Substitutions in a minibinder against an Asp23/Gls24 family protein

The target is an Asp23/Gls24 family envelope stress response protein from Chloroflexota.

Target sequence: MASAYQSIGSVRVAKQVLSTIVTHSALQIPGVIGMANTSPTVAMRNQWSRLLKHDIPPQGVGLTVRENTVSADLYLIVDADVDIVSIGSAVQDEVASALEDMVGMQVQEVNIYIYDIA

Starting binder sequence: PTKKEKVEEVLKIIKKIIKIAMKNGGFGRFQLINGKIYKFYIKTVQFIVELEIDLKTKDMKFSYEELESEEKIDEDDFKEVKEFAKKIKEIIN

Structure prediction before any mutation:
């Protein structure tokens, strides 16, 4: 069925589609200013690499896909005047719903990193 | 106070800790695990704060760890996080 599709040579293309869906879903949530890592400074890259032990994904979305399951790591810039916890929860719910409803995948985790507060 | 009210009060403090961490080059991570457990992980070069909330029972687990680092965060911010951690422990207990 469709789960084998995720592990074949089209995985890179499927991840781009999944990233687009995830990004769109996150940006729908009021208080999300944008995705991180569009224009990082050298200092920001060095600091994040040291604390996270890995680089932040391009466009602020990392996906781990195994057969019909997906976990998403989102790096967000959020409005300083909003409830960050509520925004994080809303993003998690919207992203999970989009992946389940639009793509038919099982969502294992949605992890939100607050990259910056604007 | 009810467990719900305690969660709300602790989350108000967690928001402040996240902002301090971001100001000092740290980060915050929110995990939702199997729709049942919500976890916060907040880290800088000098501290780690973790909070776990069972979404059904509203039970909370909290930990605060200080890290040794040659790089330092703002001293007043670090003191403030220590006081916030004490407040969270008092609310949960």
């Amino acid at each position: 069925m469709a789960s084998a599709y995720q592990s074949i040579g089209s995985v890179r293309v499927a991840k781009q589609v999944l990233s687009t869906i995830v990004t769109h879903s996150a940006l729908q949530i009021p208080g999300v200013i944008g995705m991180a890592n569009t224009s990082p400074t050298v200092a920001m890259r060095n600091q994040w690499s040291r604390l996270l032990k890995h680089d932040i994904p391009p466009q602020g979305v990392g996906l781990t896909v195994r057969e019909n399951t997906v976990s998403a790591d989102l790096y967000l810039i959020v409005d300083a005047d909003v409830d960050i916890v509520s925004i994080g929860s809303a993003v998690q719910d919207e992203v999970a719903s989009a992946l389940e409803d639009m793509v038919g995948m099982q969502v294992q985790e949605v992890n939100i990193y607050i990259y910056d507060i604007a | 106070p009810t467990k719900k009210e305690k969660v709300e009060e602790v989350l108000k403090i967690i928001k402040k800790i996240i902002k301090i961490a971001m100001k000092n080059g740290g980060f915050g991570r929110f995990q939702l695990i199997n729709g049942k457990i919500y976890k916060f992980y907040i880290k800088t070069v000098q501290f780690i704060v973790e909070l776990e909330i069972d979404l059904k029972t509203k039970d909370m687990k909290f930990s605060y760890e200080e890290l040794e680092s040659e790089e330092k965060i703002d001293e007043d911010d670090f003191k403030e996080v220590k006081e916030f951690a004490k407040k969270i422990k008092e609310i949960i207990n």

Every structure and binding effect described here is computed rather than measured.

The first step is the binder substitution Lys15Arg. Lys15, in the first helix, lies against the target's Asp83 and forms a salt bridge with it. The substitution is predicted to be tolerated, and the starting design remains the baseline. Arginine keeps the positive charge but only grazes Asp83, which suggests that the salt bridge contributes little.

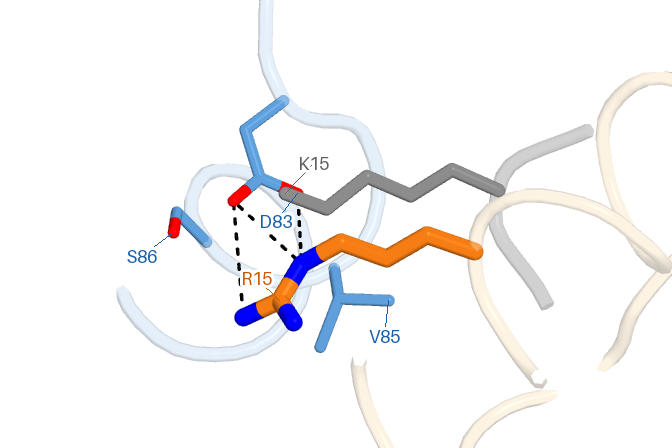
Lys15Arg beside target Asp83, Val85 and Ser86, with the old side chain gray, the new one orange and target residues blue. The close-ups each come from a single predicted structure, whose polar contacts are dashed; only those that persist from model to model count as bonds in the text.

Next comes Leu32Val in the binder's first strand, where leucine rests on target Gln92. Predicted affinity hardly moves, so leucine stays. Valine still meets Gln92, and backbone hydrogen bonds appear from binder Val32 and Asn34 to target Val110 and Gln108, respectively. Binder Phe30 loses contact with target Ile114, so gains and losses may cancel.

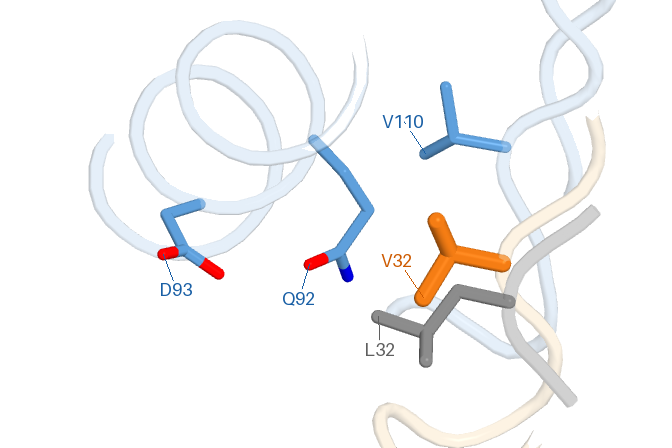
Leu32Val with target Gln92, Asp93 and Val110.

Leu11Gln replaces a first-helix leucine that touches target Val85. The predicted effect is neutral, and the baseline stands. Glutamine reaches the same valine, so this contact does not seem to require a fully hydrophobic side chain.

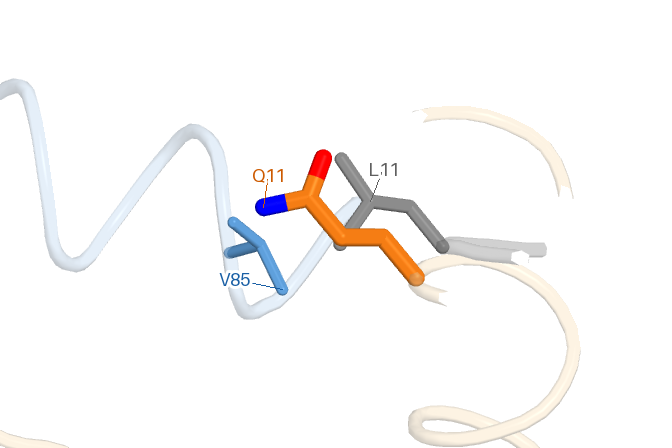
Leu11Gln beside target Val85.

Lys15Asp reverses the charge of the binder residue that pairs with target Asp83. The calculation favors it, and it enters the baseline. Although Asp15 sits close to the like-charged Asp83, it hydrogen bonds to the backbone of target Ile84 and Val85. These residues begin a helix, where exposed amide groups suit a carboxylate, and this capping probably outweighs the repulsion. Elsewhere, binder Lys19 bonds to the backbone of target Val82, binder Ile33 meets target Glu109, and binder Asn34 pairs its backbone with target Gln108.

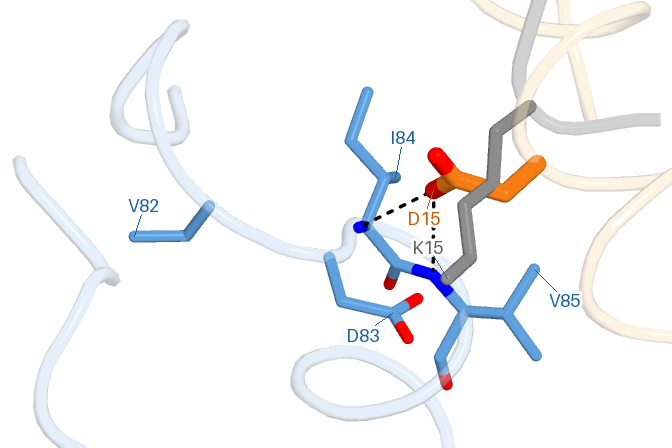
Lys15Asp with target Val82, Asp83, Ile84 and Val85.

In the binder's first strand, Gln31Tyr changes a residue lying against target Asn111. Predicted affinity falls sharply, and glutamine is retained. Tyrosine still touches Asn111, while binder Arg29 gains a hydrogen bond to target Tyr113 and binder Tyr38 loses its bond to target Gln92. The rigid ring may fit poorly here, but these modest changes do not explain so large a drop.

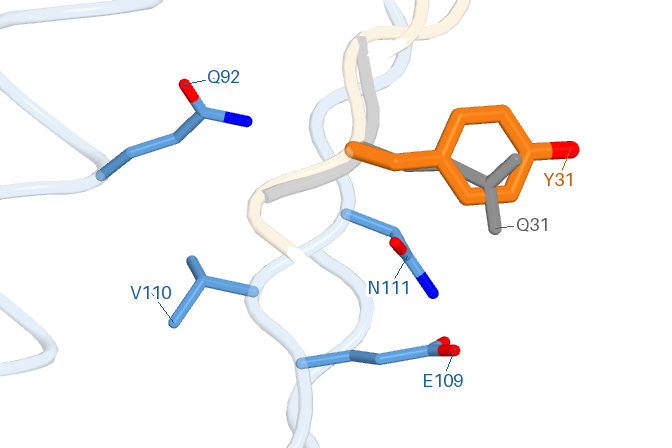
Gln31Tyr among target Gln92, Glu109, Val110 and Asn111.

Gly25Ser adds a side chain in a binder loop, where glycine only brushes target Gln47 and Leu51. The calculation shows no clear preference, so glycine stays. Serine rests on Gln47 and bonds to it through its own backbone. That gain may be offset as binder Asp15 loses its bond to target Val85 and binder Tyr38 parts from target Gln92.

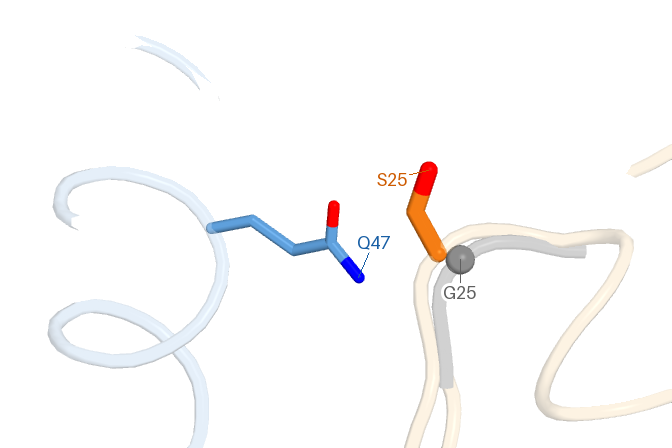
Gly25Ser beside target Gln47.

The next step is Leu32Asn. In the current baseline, binder Leu32 touches target Gln92 and shares a backbone hydrogen bond with target Val110. The substitution is predicted to be tolerated but is not carried forward. Asparagine preserves both contacts, although binder Asp15 again loses its bond to Val85 and binder Tyr38 leaves Gln92. Backbone pairing seems to matter more here than side-chain identity.

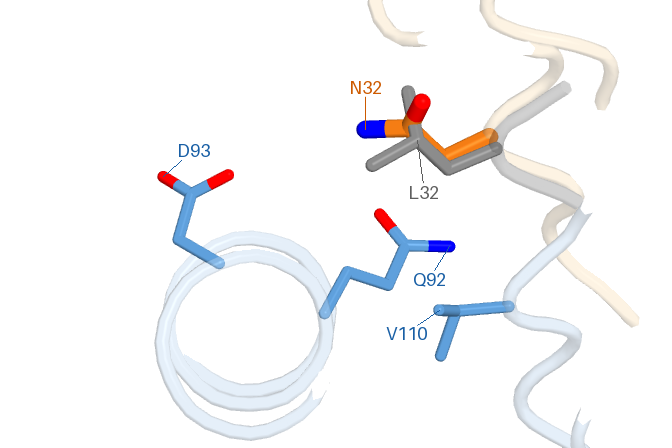
Leu32Asn with target Gln92, Asp93 and Val110.

Gly28Ala alters a first-strand glycine whose backbone hydrogen bonds to that of target Ile114. This is predicted to be advantageous, and Ala28 joins Asp15 in the baseline. Alanine keeps the bond and adds packing against Ile114, though binder Tyr38 no longer lies against target Ser89 and Gln92. The methyl group probably fills a small hydrophobic gap, and it may also make the strand less flexible.

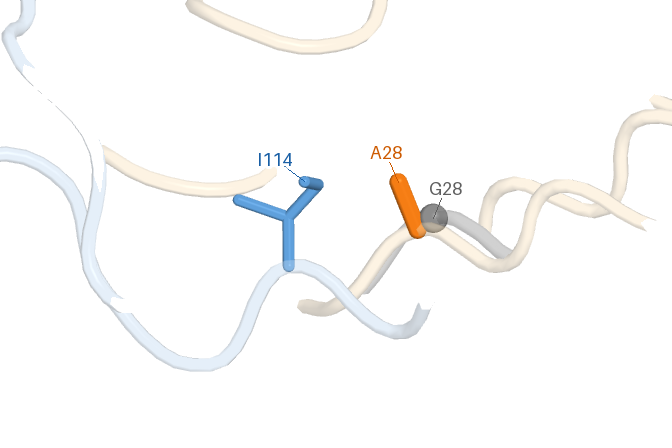
Gly28Ala beside target Ile114.

Phe27Asn and Glu71Gln are made together. Binder Phe27, in the first strand, nestles against Trp48, Leu51 and Leu52 on a target helix, while the binder's loop residue Glu71 forms a salt bridge with target Arg50. The predicted effect is negative, and neither is kept. Asn27 touches Trp48 and Leu51 but misses Leu52, and Gln71 has no lasting partner. A small polar group against a hydrophobic patch is a plausible cause, as is the lost salt bridge; this step cannot separate them.

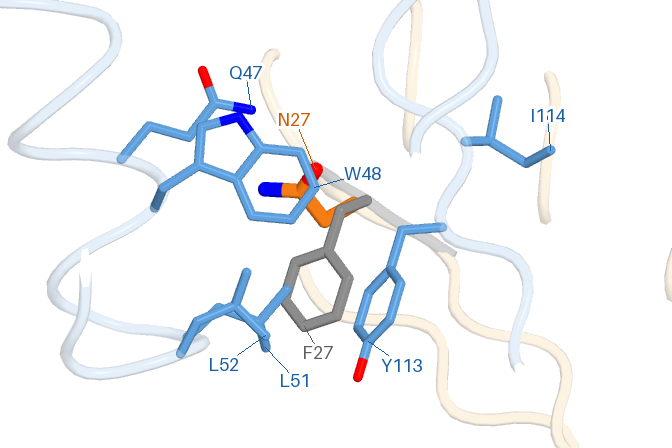
Phe27Asn with target residues including Trp48, Leu51 and Leu52.

Another step combines Met22Leu with Arg29Val. Met22, in the binder's first helix, spans target Ile114, Tyr115, Asp116 and Ile117, and Arg29, in its first strand, lies on target Tyr113. The pair is disfavored by the calculation and set aside. Val29 still meets Tyr113, but Leu22 does not reach Ile117. Packing also disappears between binder Leu11 and target Val85, and between binder Ala28 and target Ile114. The shorter, branched side chains may seat the binder less well, though neither can be blamed individually.

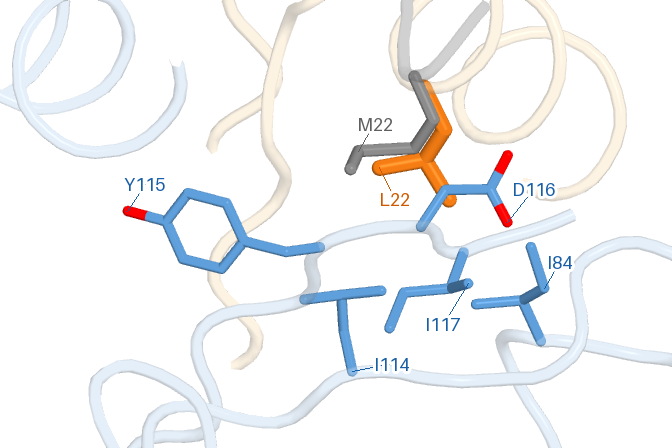
Met22Leu with target Ile84 and Ile114 through Ile117.

Phe30Tyr adds a hydroxyl in the binder's first strand. Phe30 contacts target Ile84, Val85, Gly88, Ile112 and Ile114, while its backbone bonds to target Gln92 and Ile112. The substitution is predicted to be damaging, so the baseline is unchanged. Tyrosine gains hydrogen bonds to the backbone of Ile84 and Gly88, and binder Gln31 bonds to target Asn111. However, the ring's packing against Ile84 is lost, as is that of binder Leu11 against Val85. The larger side chain may crowd the target helix.

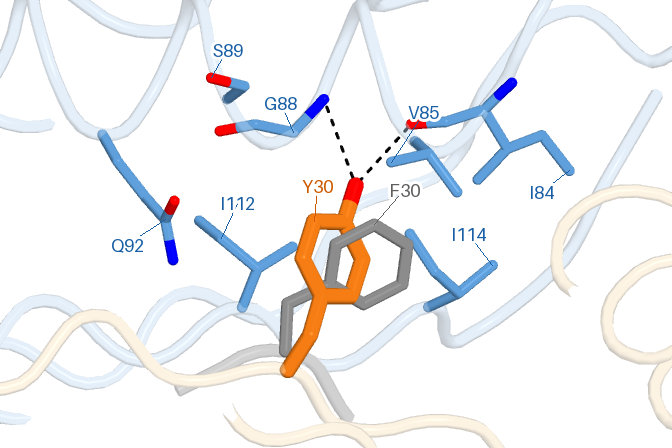
Phe30Tyr among target Ile84, Val85, Gly88, Ile112 and Ile114.

Phe30Leu puts a smaller, aliphatic side chain in place of the same ring, which sits between the target's helix and strand. Predicted affinity rises, and Leu30 is carried forward. Leucine retains the backbone bonds to target Gln92 and Ile112 but gives up the ring's packing in this model, while binder Tyr38 settles back against Gln92. Relief of crowding is a reasonable inference and would fit the tyrosine result.

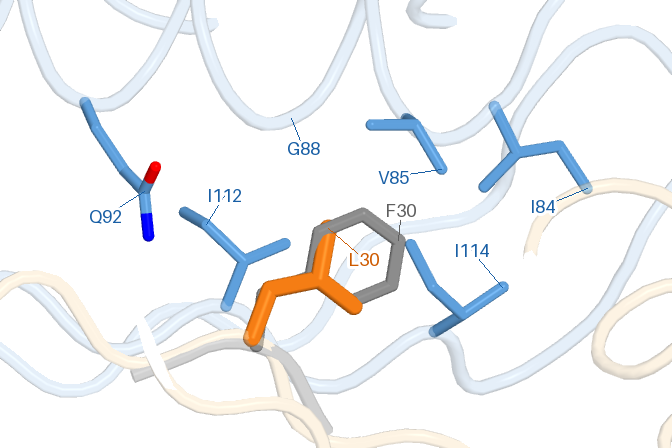
Phe30Leu with target Ile84, Val85, Gly88, Gln92, Ile112 and Ile114.

Leu30Gln then makes this position polar, replacing a leucine held by backbone bonds to target Gln92 and Ile112. Predicted affinity is about the same, and leucine remains. Glutamine keeps those bonds, touches target Val85 and Gly88, and hydrogen bonds to Ser89, Gln92 and the Val85 backbone. Binder Tyr38 switches from Gln92 to Ser89. The new bonds may only repay the cost of removing water from the amide, and like leucine, glutamine avoids a bulky ring.

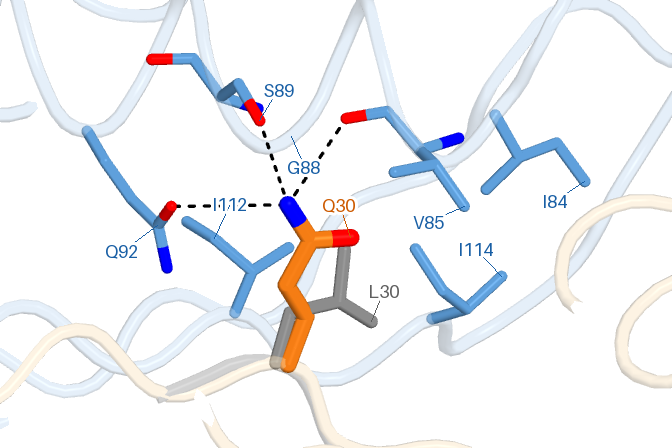
Leu30Gln with target Val85, Gly88, Ser89, Gln92 and Ile112.

Gly25Asn returns to the binder loop glycine that skims target Gln47 and Leu51. The calculation is indifferent, and the baseline stands. Asparagine lies against Gln47, as serine does, suggesting that extra contact with this residue is worth little.

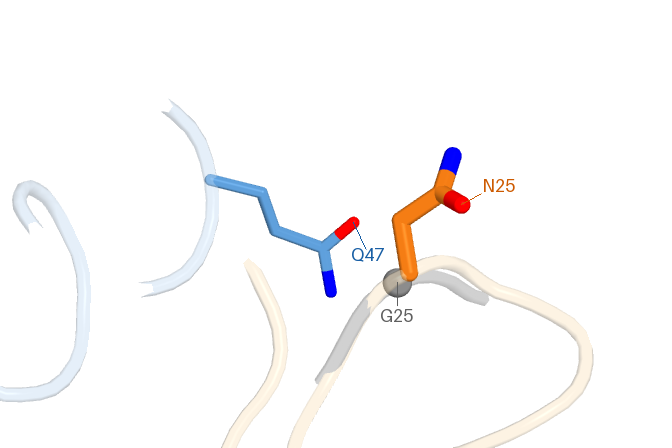
Gly25Asn beside target Gln47.

Phe27Met and Tyr38Lys come as a pair. Binder Phe27 covers target Trp48, Leu51 and Leu52, while Tyr38, in the binder's second strand, touches and hydrogen bonds to target Gln92. The predicted effect is positive, and both enter the baseline. Methionine maintains contact across the hydrophobic patch, and lysine bonds to target Ser89 in place of Gln92. The benefit could come from methionine's flexible fit, the new polar contact, or both.

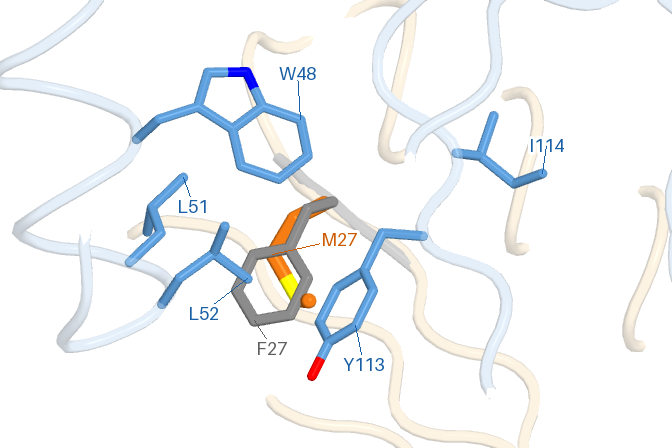
Phe27Met with target Trp48, Leu51, Leu52, Tyr113 and Ile114.

Leu32His places a ring where binder Leu32 meets target Gln92 and pairs with the backbone of target Val110. It is predicted to be tolerated, with no gain, so leucine stays. Histidine makes the same contacts, as do valine and asparagine, again pointing to a role mainly for the backbone.

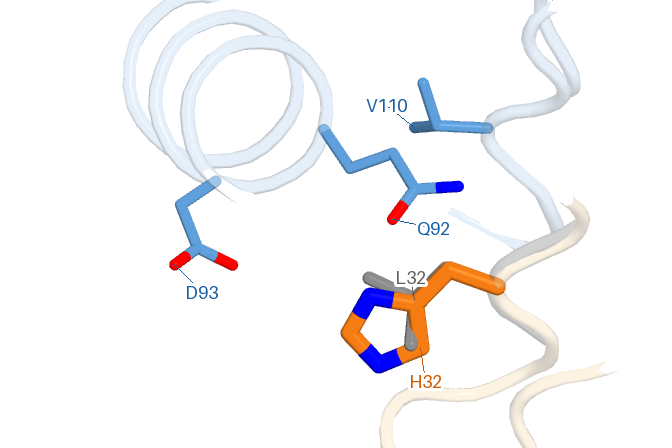
Leu32His with target Gln92, Asp93 and Val110.

Lys19Ile changes a first-helix lysine that bonds to the backbone of target Val82 and leans on target Ile84. Predicted affinity holds level, and lysine is retained. Isoleucine cannot make that hydrogen bond and scarcely reaches Ile84, but binder Asp15 regains its bond to the backbone of target Val85, which may compensate.

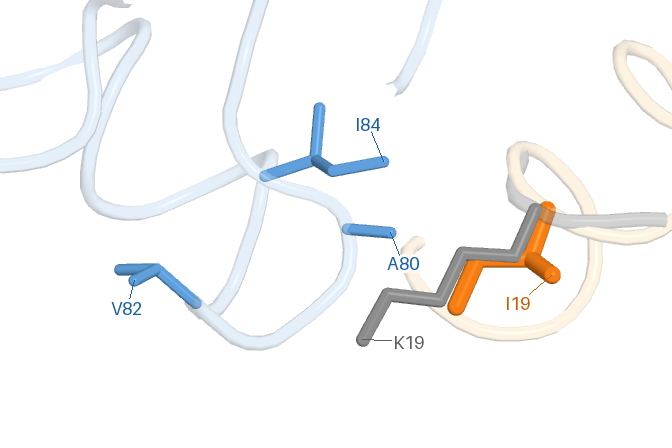
Lys19Ile with target Ala80, Val82 and Ile84.

The best design of the series carries Lys15Asp, Phe27Met, Gly28Ala, Phe30Leu and Tyr38Lys. The calculation favors it over the start by a large margin and models its interface with confidence.

Final binder sequence: PTKKEKVEEVLKIIDKIIKIAMKNGGMARLQLINGKIKKFYIKTVQFIVELEIDLKTKDMKFSYEELESEEKIDEDDFKEVKEFAKKIKEIIN

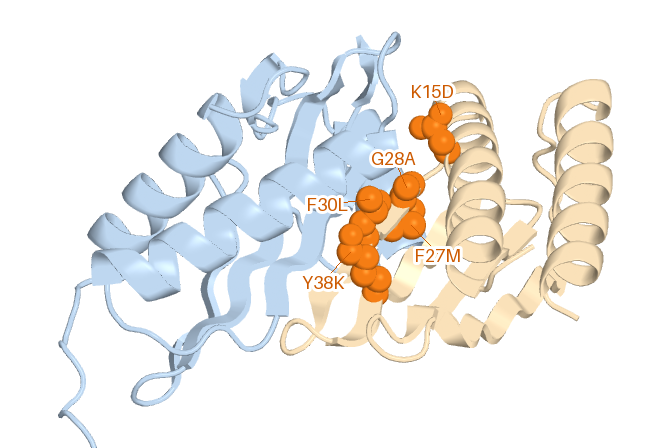
The whole final complex, with the target pale blue, the binder pale orange and side chains that differ from the start as orange spheres.

Against this target, the predictions favor a binder strand that pairs with the target's strand, through backbone bonds from binder positions 28, 30 and 32 to target Ile114, Ile112 and Val110, extended by binder Asn34 to target Gln108. Alanine is preferred to glycine at 28. Position 30 suits a medium-sized side chain, leucine or glutamine, better than an aromatic ring. Position 32 accepts varied chemistry, whereas glutamine is strongly preferred to tyrosine at 31.

Around that strand, the predictions favor aspartate at binder position 15 to cap the target helix beginning at Ile84, despite the nearby negative charge. They also favor a flexible hydrophobic methionine at 27 against target Trp48, Leu51 and Leu52, together with lysine at 38 near target Ser89, although these are assessed only as a pair. Binder positions 11, 19 and 25 tolerate the alternatives tried. The changes to avoid are tyrosine at 30 or 31, shortening binder Met22 and Arg29 together, and combining a small polar residue at 27 with loss of the acidic Glu71.